Researcher: The surface this nanobody covers on its target, a bacterial NADH-quinone oxidoreductase, is mostly a stretch of strands, with a loop and a helical patch alongside.

The target sequence is: MKGEMRKGIKHQTFNIKHVTFNIKHLTKVMIEDIVKEKLGNRVLNWEKKNERRYYIEIQKENLQESVGILFRDLGLRFSIASGVDIIDNFEILYHFSSDHEDKFFSLRVKINKENPEVPSISGIITAAKWIEREIWELLGINFVGHPGLKRLLLAEDWPEGVCPLRKDYNKNV

The starting nanobody is: QLQLVESGGGLVQAGGSMRLSCAASRNIRYYLMGWHRQAPGKQRELVAKIYEGETKYADSVKGRFTISRDNTKNTVYLQMNSLKVEDTAVYYCAALGGFPLPTYWGQGTQVTVSS

The two are predicted to dock like this:
């Protein structure tokens, strides 16, 4: 089959995947509708900022599953995470993009300052290792399961006077 | 690149009121917005900040100043009442998108409170 599933049975199976993709576009299934459906009851708040940008609040306990849905299941590209010391909490935003649809999805998690922990997503997205470490150094948020943080804790022979949280980004701006 | 432009500063008598505005060139919905001030010979200090609907104030301005925002206009306001000579400073608007995203600052607006 050249470009069609039924005709591709006679030609090659690779065209089936292309036809399936085109059928999906013809039914007008928007990526944001798929994201909302797949995240399901994990969504605490869904905000459409404009035609291209969506902000989605989730509980931190659902973070790894939600990232797996966006990254592994839906193939969205992870751009970066950002951490902010807001008024009563810390907040981390995990920024994802759908390059073909030119849309952006930011997962928002709030983290209690008294026990600032969040599951690491580095087991799902290796590229997140460095930004999680940088946020930990700046804000003191523990990324539970992060391999680099484990390695630092196991190496308790750090030179005296060296502190993982010694960068002075803790000043109010 | 987010640009912030402060306006509304000037000369005001002690006990008077003044409203500062900070117009942003782009959407500020998920920025921690704040007003800071720097008096002559002093370090810049936080005056007020707002994130979503939550606000926090420096002790020296509580009850006299109110920070607010209009997300449809991408604008943050600082309403200053019962002004004191000690409030004389250059007032700066700031937008924090969260590390590692940059912090943006306005150029500042002068507020002078005369007795």
């Amino acid at each position: 089959m050249k470009g069609e599933m039924r005709k591709g049975i006679k030609h090659q199976t690779f065209n089936i995947k292309h036809v399936t993709f085109n059928i999906k576009h013809l039914t007008k299934v928007m990526i944001e509708d798929i994201v909302k459906e797949k995240l399901g009851n994990r969504v605490l708040n869904w905000e459409k900022k404009n035609e291209r940008r969506y902000y989605i609040e989730i509980q931190k306990e659902n973070l790894q599953e939600s990232v797996g849905i966006l990254f592994r299941d839906l193939g969205l590209r992870f751009s970066i995470a950002s951490g902010v010391d807001i008024i009563d909490n810390f907040e981390i935003l995990y920024h994802f993009s759908s390059d073909h649809e030119d849309k952006f999805f930011s997962l928002r998690v709030k983290i209690n300052k008294e026990n600032p922990e969040v599951p690491s997503i580095s087991g799902i997205i290796t590229a997140a290792k460095w930004i999680e470490r940088e946020i930990w150094e700046l804000l003191g948020i523990n990324f539970v399961g992060h391999p680099g943080l484990k390695r630092l804790l196991l190496a308790e022979d750090w030179p005296e006077g060296v502190c993982p949280l010694r960068k002075d980004y803790n000043k109010n701006v | 690149q987010l640009q912030l432009v402060e306006s509304g500063g000037g000369l005001v008598q002690a006990g008077g009121s003044m409203r500062l505005s900070c117009a942003a060139s782009r959407n500020i919905r998920y920025y921690l917005m704040g007003w800071h001030r720097q008096a002559p010979g002093k370090q810049r200090e936080l005056v007020a900040k707002i994130y979503e609907g939550e606000t926090k104030y420096a002790d020296s301005v509580k009850g006299r100043f109110t920070i607010s925002r209009d997300n449809t206009k991408n604008t943050v306001y600082l309403q200053m009442n019962s002004l004191k000579v000690e409030d004389t400073a250059v007032y700066y608007c700031a937008a924090l998108g969260g590390f590692p995203l940059p912090t943006y600052w306005g150029q500042g607006t002068q507020v002078t409170v005369s007795s």

How should I read the comparisons?

Modeller: Structures and changes in binding alike are computed, not measured. Each variant is made from the running best and compared with it. Numbering is sequential along each chain, without an antibody scheme.

Researcher: What does F99L, in the binder's CDR3, do?

Modeller: The predicted effect is negative. F99 rests against the target's helical residues E134, I135 and L138, while its backbone hydrogen-bonds to that of target G83. With leucine, no reliable binding pose emerges, so hydrophobicity alone may not replace the broad, flat ring. The starting design stays.

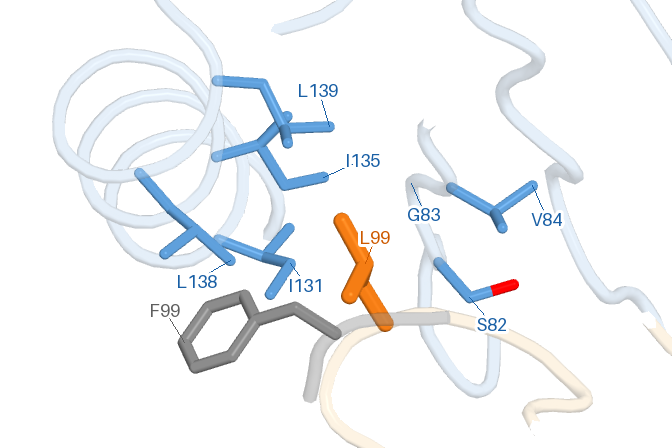
F99L is laid onto the earlier pose, with the old side chain gray, the new one orange and target residues, including G83, I135 and L138, blue. Dashes in these pictures mark polar contacts in a single prediction; the text counts only contacts that most of the models share.

Researcher: And E54D, in CDR2?

Modeller: It is predicted to be beneficial and becomes the running best. Both acids lie against target I87 and near the like charge of target D88, while binder F99 loses its contact with target I135. These contacts don't explain the gain.

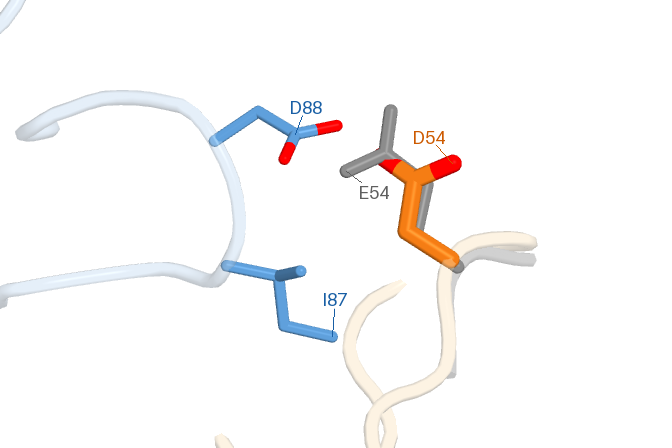
E54D is shown with target I87 and D88.

Researcher: What about F99N?

Modeller: The modelled interaction gets much weaker, and the binder's placement becomes uncertain. Small, polar asparagine is probably a poor substitute for a ring lying against target L138 and E134.

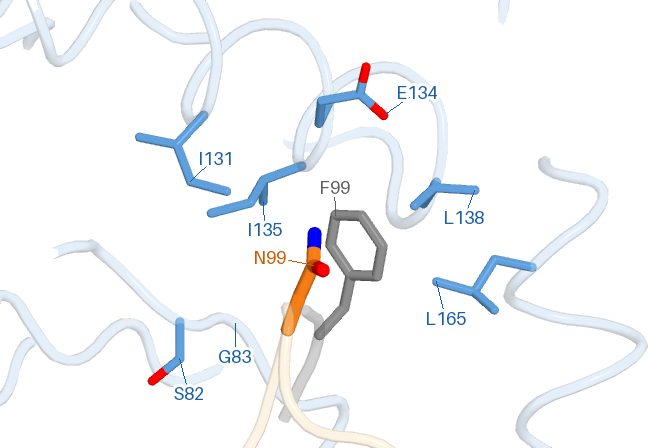
F99N is laid onto the earlier pose near target G83, E134 and L138.

Researcher: How does K56V, in CDR2, fare?

Modeller: It is predicted to be neutral and isn't kept. Valine touches target I87 as lysine does, suggesting the charge is dispensable. Binder N27, Y30 and N71 gain hydrogen bonds to target Y55, R108 and K49 respectively, and the binder's own K49 leaves I87, with no net benefit.

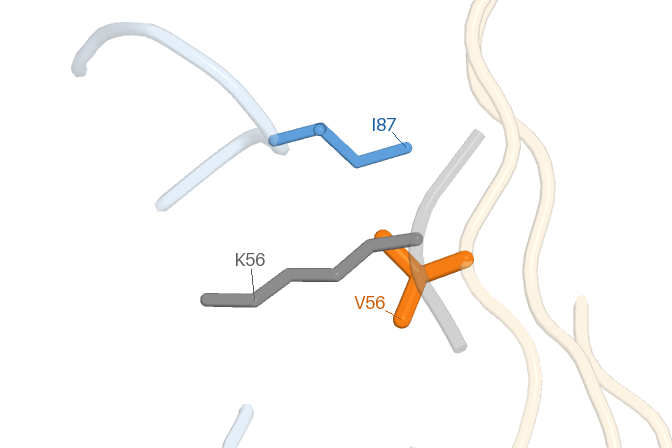
K56V is shown beside target I87.

Researcher: And Y51F, in the same loop?

Modeller: The predicted effect is strongly negative. Y51 sits against target I86 and E91 and hydrogen-bonds to E91. Without the hydroxyl, the binder adopts another pose, with F51 against target L149, K150 and L153. That hydrogen bond plausibly helps fix the original orientation.

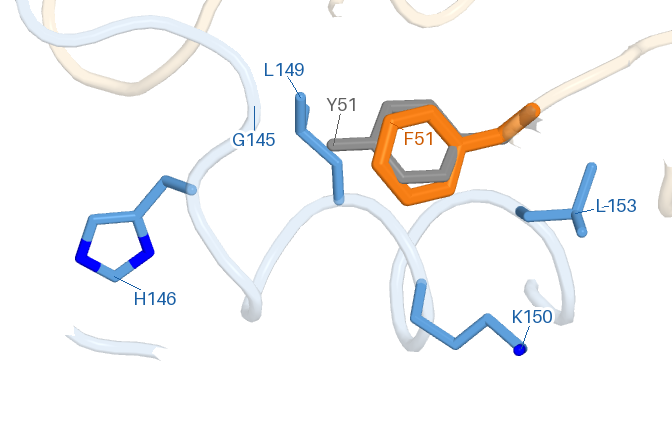
Y51F is shown near target L149, K150 and L153, with the old binder laid onto the new pose.

Researcher: What happens with F99P?

Modeller: It is predicted to be highly deleterious. The binder docks differently, putting proline against target V162, C163 and P164 instead of E134 and L138. Proline lacks both the aromatic ring and a backbone NH, so it may spoil the pairing with target G83 as well as the packing.

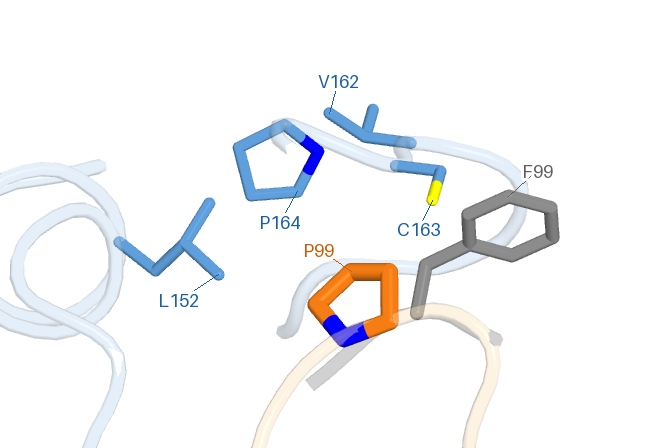
F99P is shown near target V162, C163 and P164, with the old binder laid onto the new pose.

Researcher: What does L32Q do in CDR1?

Modeller: The modelled interaction gets weaker. Leucine contacts target V84 and V173, whereas glutamine hydrogen-bonds to the backbone of target D85. That bond apparently doesn't repay the lost nonpolar packing, even though binder L96 now reaches target V84 and F99 regains target I135.

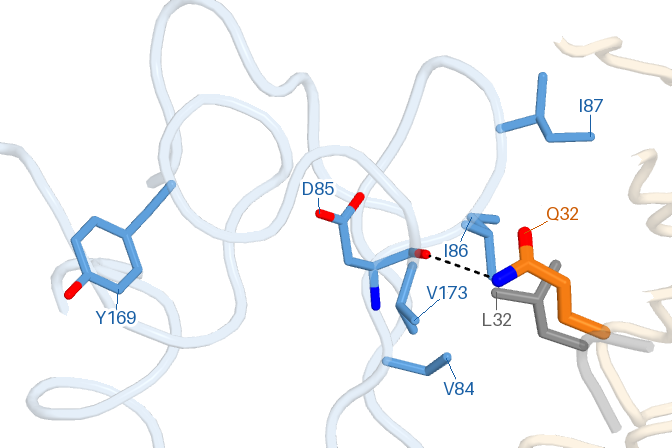
L32Q is shown with target V84, D85 and V173.

Researcher: And L32D?

Modeller: Its predicted effect is negative, and large. Leucine's packing with the target valines gives way to no dependable pose, probably because burying a carboxylate against them costs too much hydration.

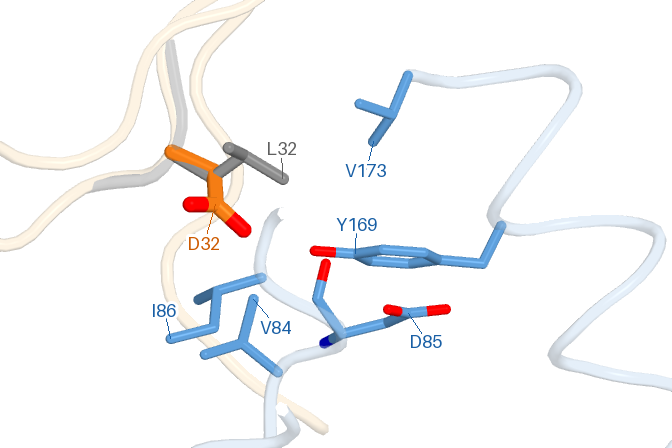
L32D is laid onto the earlier pose near target V84, D85 and V173.

Researcher: How about G34V, also in CDR1?

Modeller: The modelled interaction gets stronger, so G34V joins E54D in the running best. Neither residue keeps a steady contact with the target, and the only new proximity, binder E52 to target E91, pairs like charges. Valine might steady the nanobody's own structure, but the contacts offer no explanation.

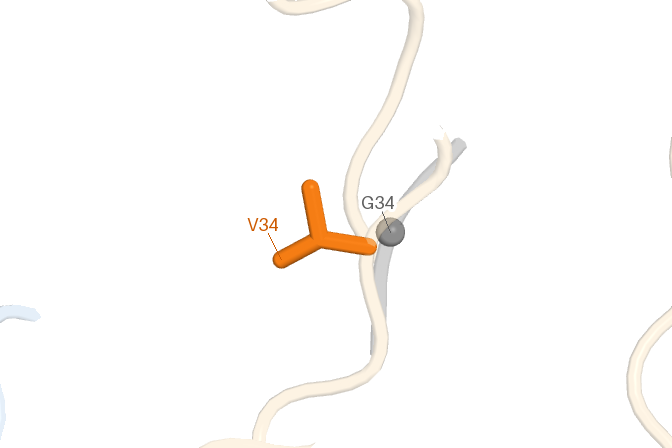
G34V is shown with no target residue close enough to draw.

Researcher: What follows from Y51R?

Modeller: Predicted binding weakens sharply, with no trustworthy pose. Arginine could in principle pair with target E91, but its flexible chain seemingly can't reproduce tyrosine's combination of a ring against target I86 and a precisely placed hydroxyl.

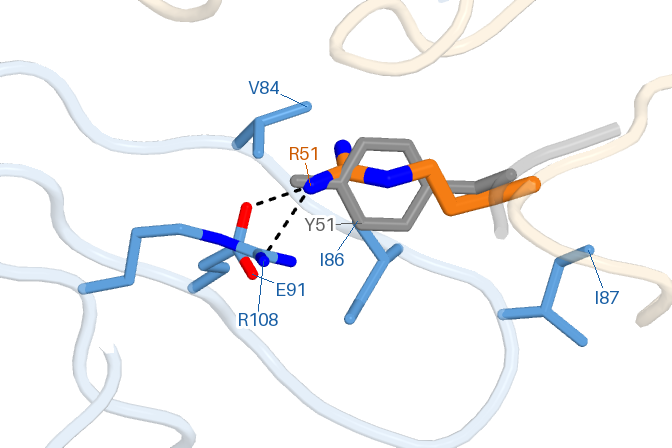
Y51R is shown with target I86, E91 and R108.

Researcher: And L32R?

Modeller: This mutation is predicted to be severely deleterious, leaving the docking unresolved. Where leucine meets target V84, a long, charged side chain probably fits poorly.

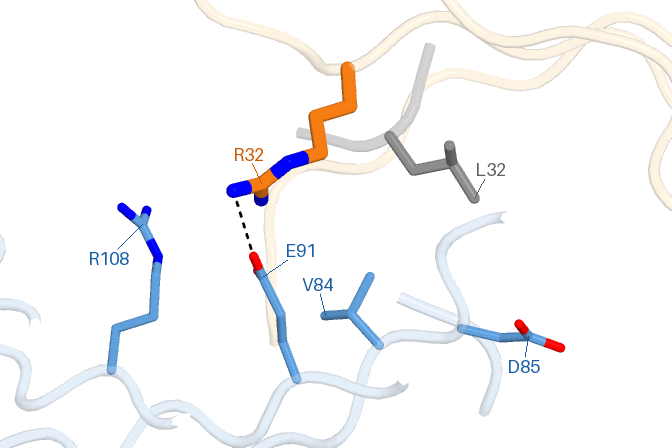
L32R is shown with target V84, D85, E91 and R108.

Researcher: What about Y30F, in CDR1?

Modeller: The modelled interaction gets far weaker. Y30 nestles against target E47, Y55 and R108 and hydrogen-bonds to E47. Phenylalanine keeps the ring, yet the binder can't be placed reliably, which points to the hydroxyl as important.

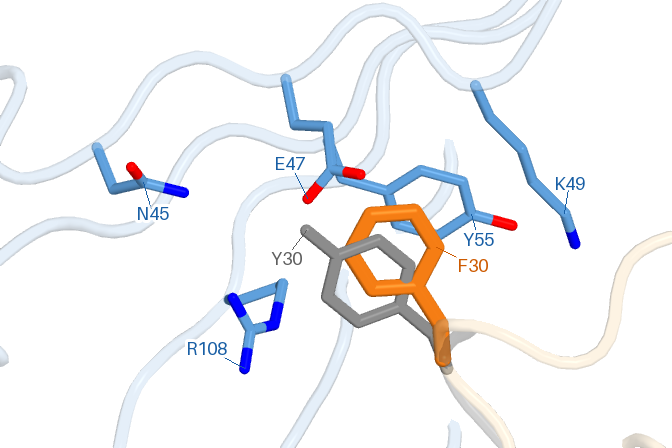
Y30F is laid onto the earlier pose near target E47, Y55 and R108.

Researcher: How does L32G compare?

Modeller: The predicted effect is strongly negative, and the pose is uncertain. Glycine adds no charge but removes the side chain that meets target V84. Together with glutamine, aspartate and arginine, it suggests that this position needs nonpolar bulk.

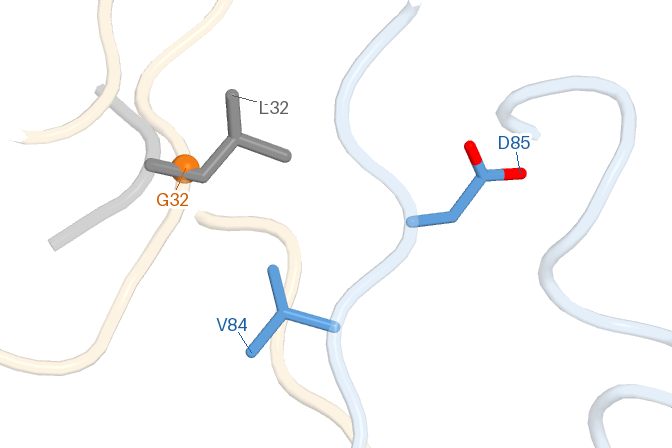
L32G is shown with target V84 and D85.

Researcher: And G97A, in CDR3?

Modeller: The predicted effect is positive, and the mutation is carried forward. Alanine, like glycine, only grazes target S82, while binder R29 gains a backbone hydrogen bond to target K49. The methyl group may restrain the loop without crowding it.

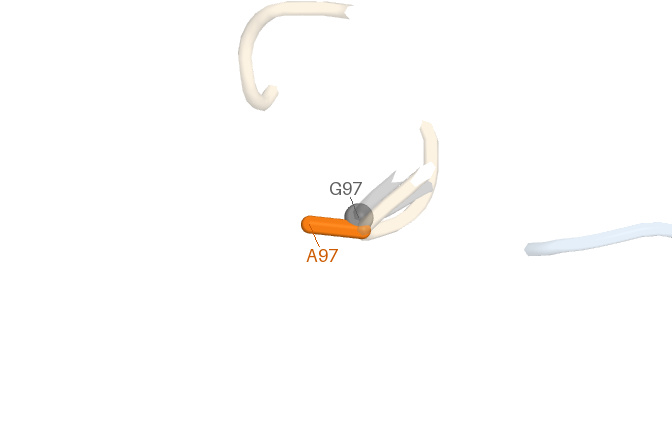
G97A is shown with no target residue near enough to draw.

Researcher: What does E52A do in CDR2?

Modeller: It is predicted to be deleterious. E52 forms salt bridges with target R108 and K110, whereas alanine makes no lasting contact. Those bridges apparently outweigh any repulsion from target E91. The binder's CDR1 contacts shift too: N27 loses its packing and R29 its hydrogen bond with target K49, and Y30 trades R108 for that lysine.

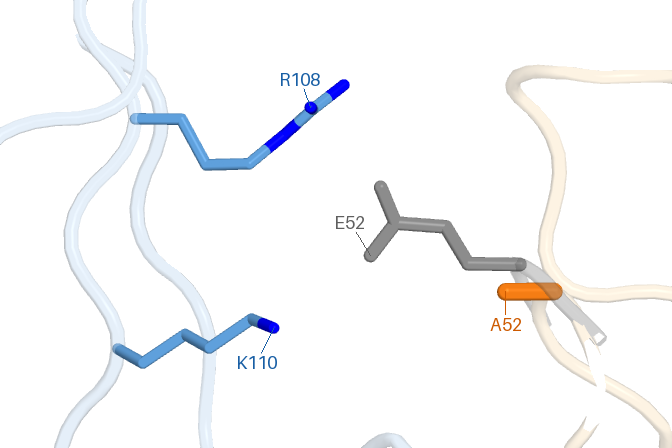
E52A is shown with target R108 and K110.

Researcher: How about A97T?

Modeller: The modelled interaction gets weaker, so alanine stays. Threonine brushes target V84 as well as S82, but such light contacts explain little. Since alanine outranks glycine too, there may be room for a methyl but not for a branched, polar group.

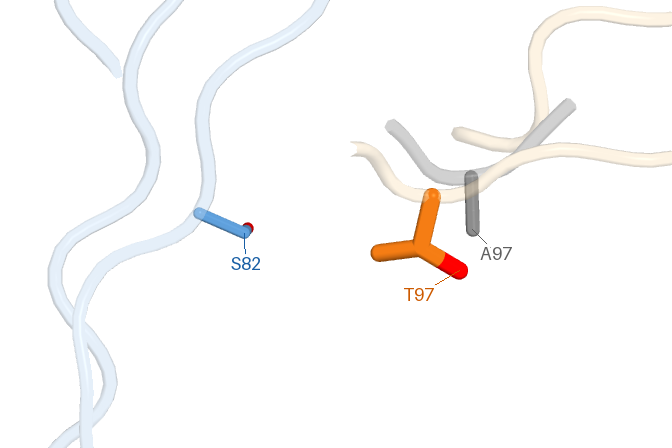
A97T is shown beside target S82.

Researcher: And F99G?

Modeller: A large loss of binding is predicted, with no convincing pose. Glycine could still offer its backbone to target G83, but it has no side chain for target E134 and L138. Every replacement at this position is consistent with a need for the ring.

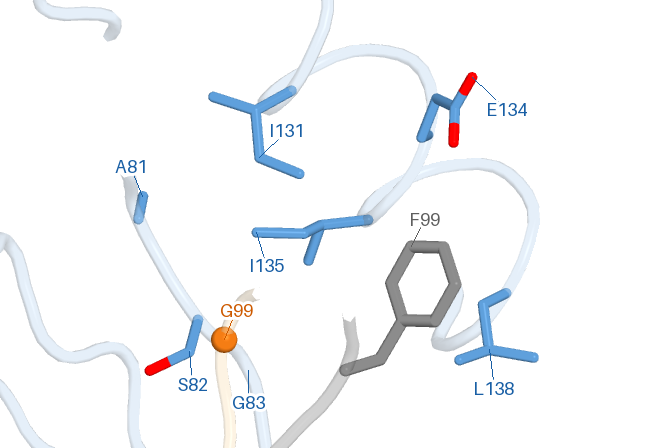
F99G is laid onto the earlier pose near target G83, E134 and L138.

Researcher: What does Y51F do with G34V and G97A present?

Modeller: It is again predicted to be highly deleterious, this time without any reliable pose. Those mutations don't appear to compensate for removing the hydroxyl that bonds to target E91.

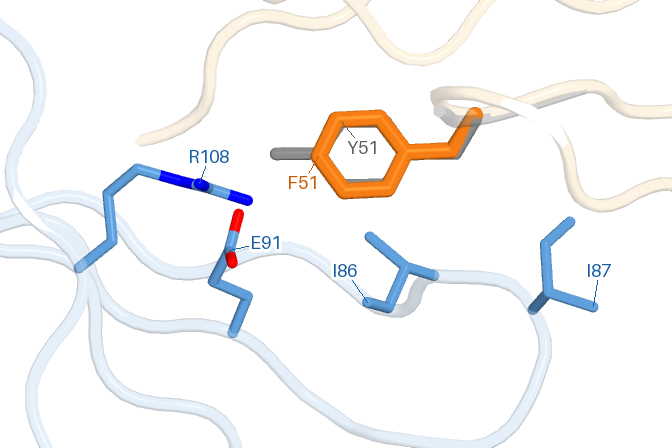
Y51F is laid onto the earlier pose near target I86 and E91.

Researcher: Which design is best overall?

Modeller: The one carrying G34V/E54D/G97A. Its predicted binding is far better than the starting design's, and its interface is modelled with confidence.

Its sequence is: QLQLVESGGGLVQAGGSMRLSCAASRNIRYYLMVWHRQAPGKQRELVAKIYEGDTKYADSVKGRFTISRDNTKNTVYLQMNSLKVEDTAVYYCAALAGFPLPTYWGQGTQVTVSS

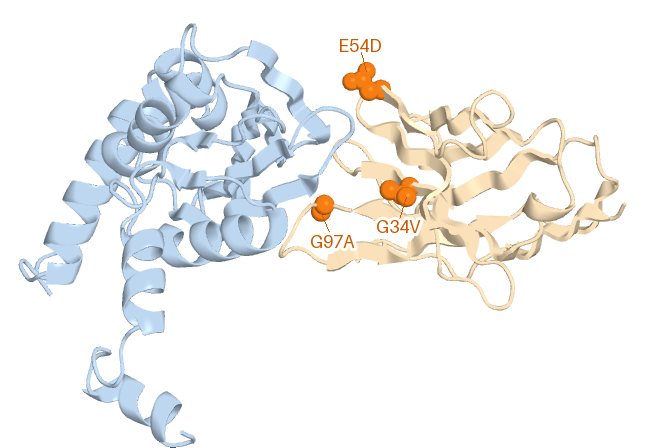
The whole final complex is shown with the target pale blue, the binder pale orange and the side chains from G34V/E54D/G97A as orange spheres.

Researcher: So what does this target want from a binder?

Modeller: The predictions favor an interface shared across the CDRs. In CDR1, that means tyrosine at 30 to hydrogen-bond with target E47, and nonpolar leucine at 32 against target V84. In CDR2, it means tyrosine at 51 for target I86 and E91, and an acid at 52 facing target R108 and K110. In CDR3, it means phenylalanine at 99, with its ring on the target's helical patch and its backbone paired with target G83. Binder R29 adds a salt bridge to target E47, and P100 lies against target I80, S82 and I131, though no variant tests either.

Around those anchors, the predictions favor valine at 34, aspartate at 54 and alanine at 97, small changes that make no new target contact themselves. They argue against removing either tyrosine hydroxyl, putting polarity, charge or glycine at 32, giving up the salt bridges at 52, enlarging 97 to threonine, or losing the aromatic ring at 99.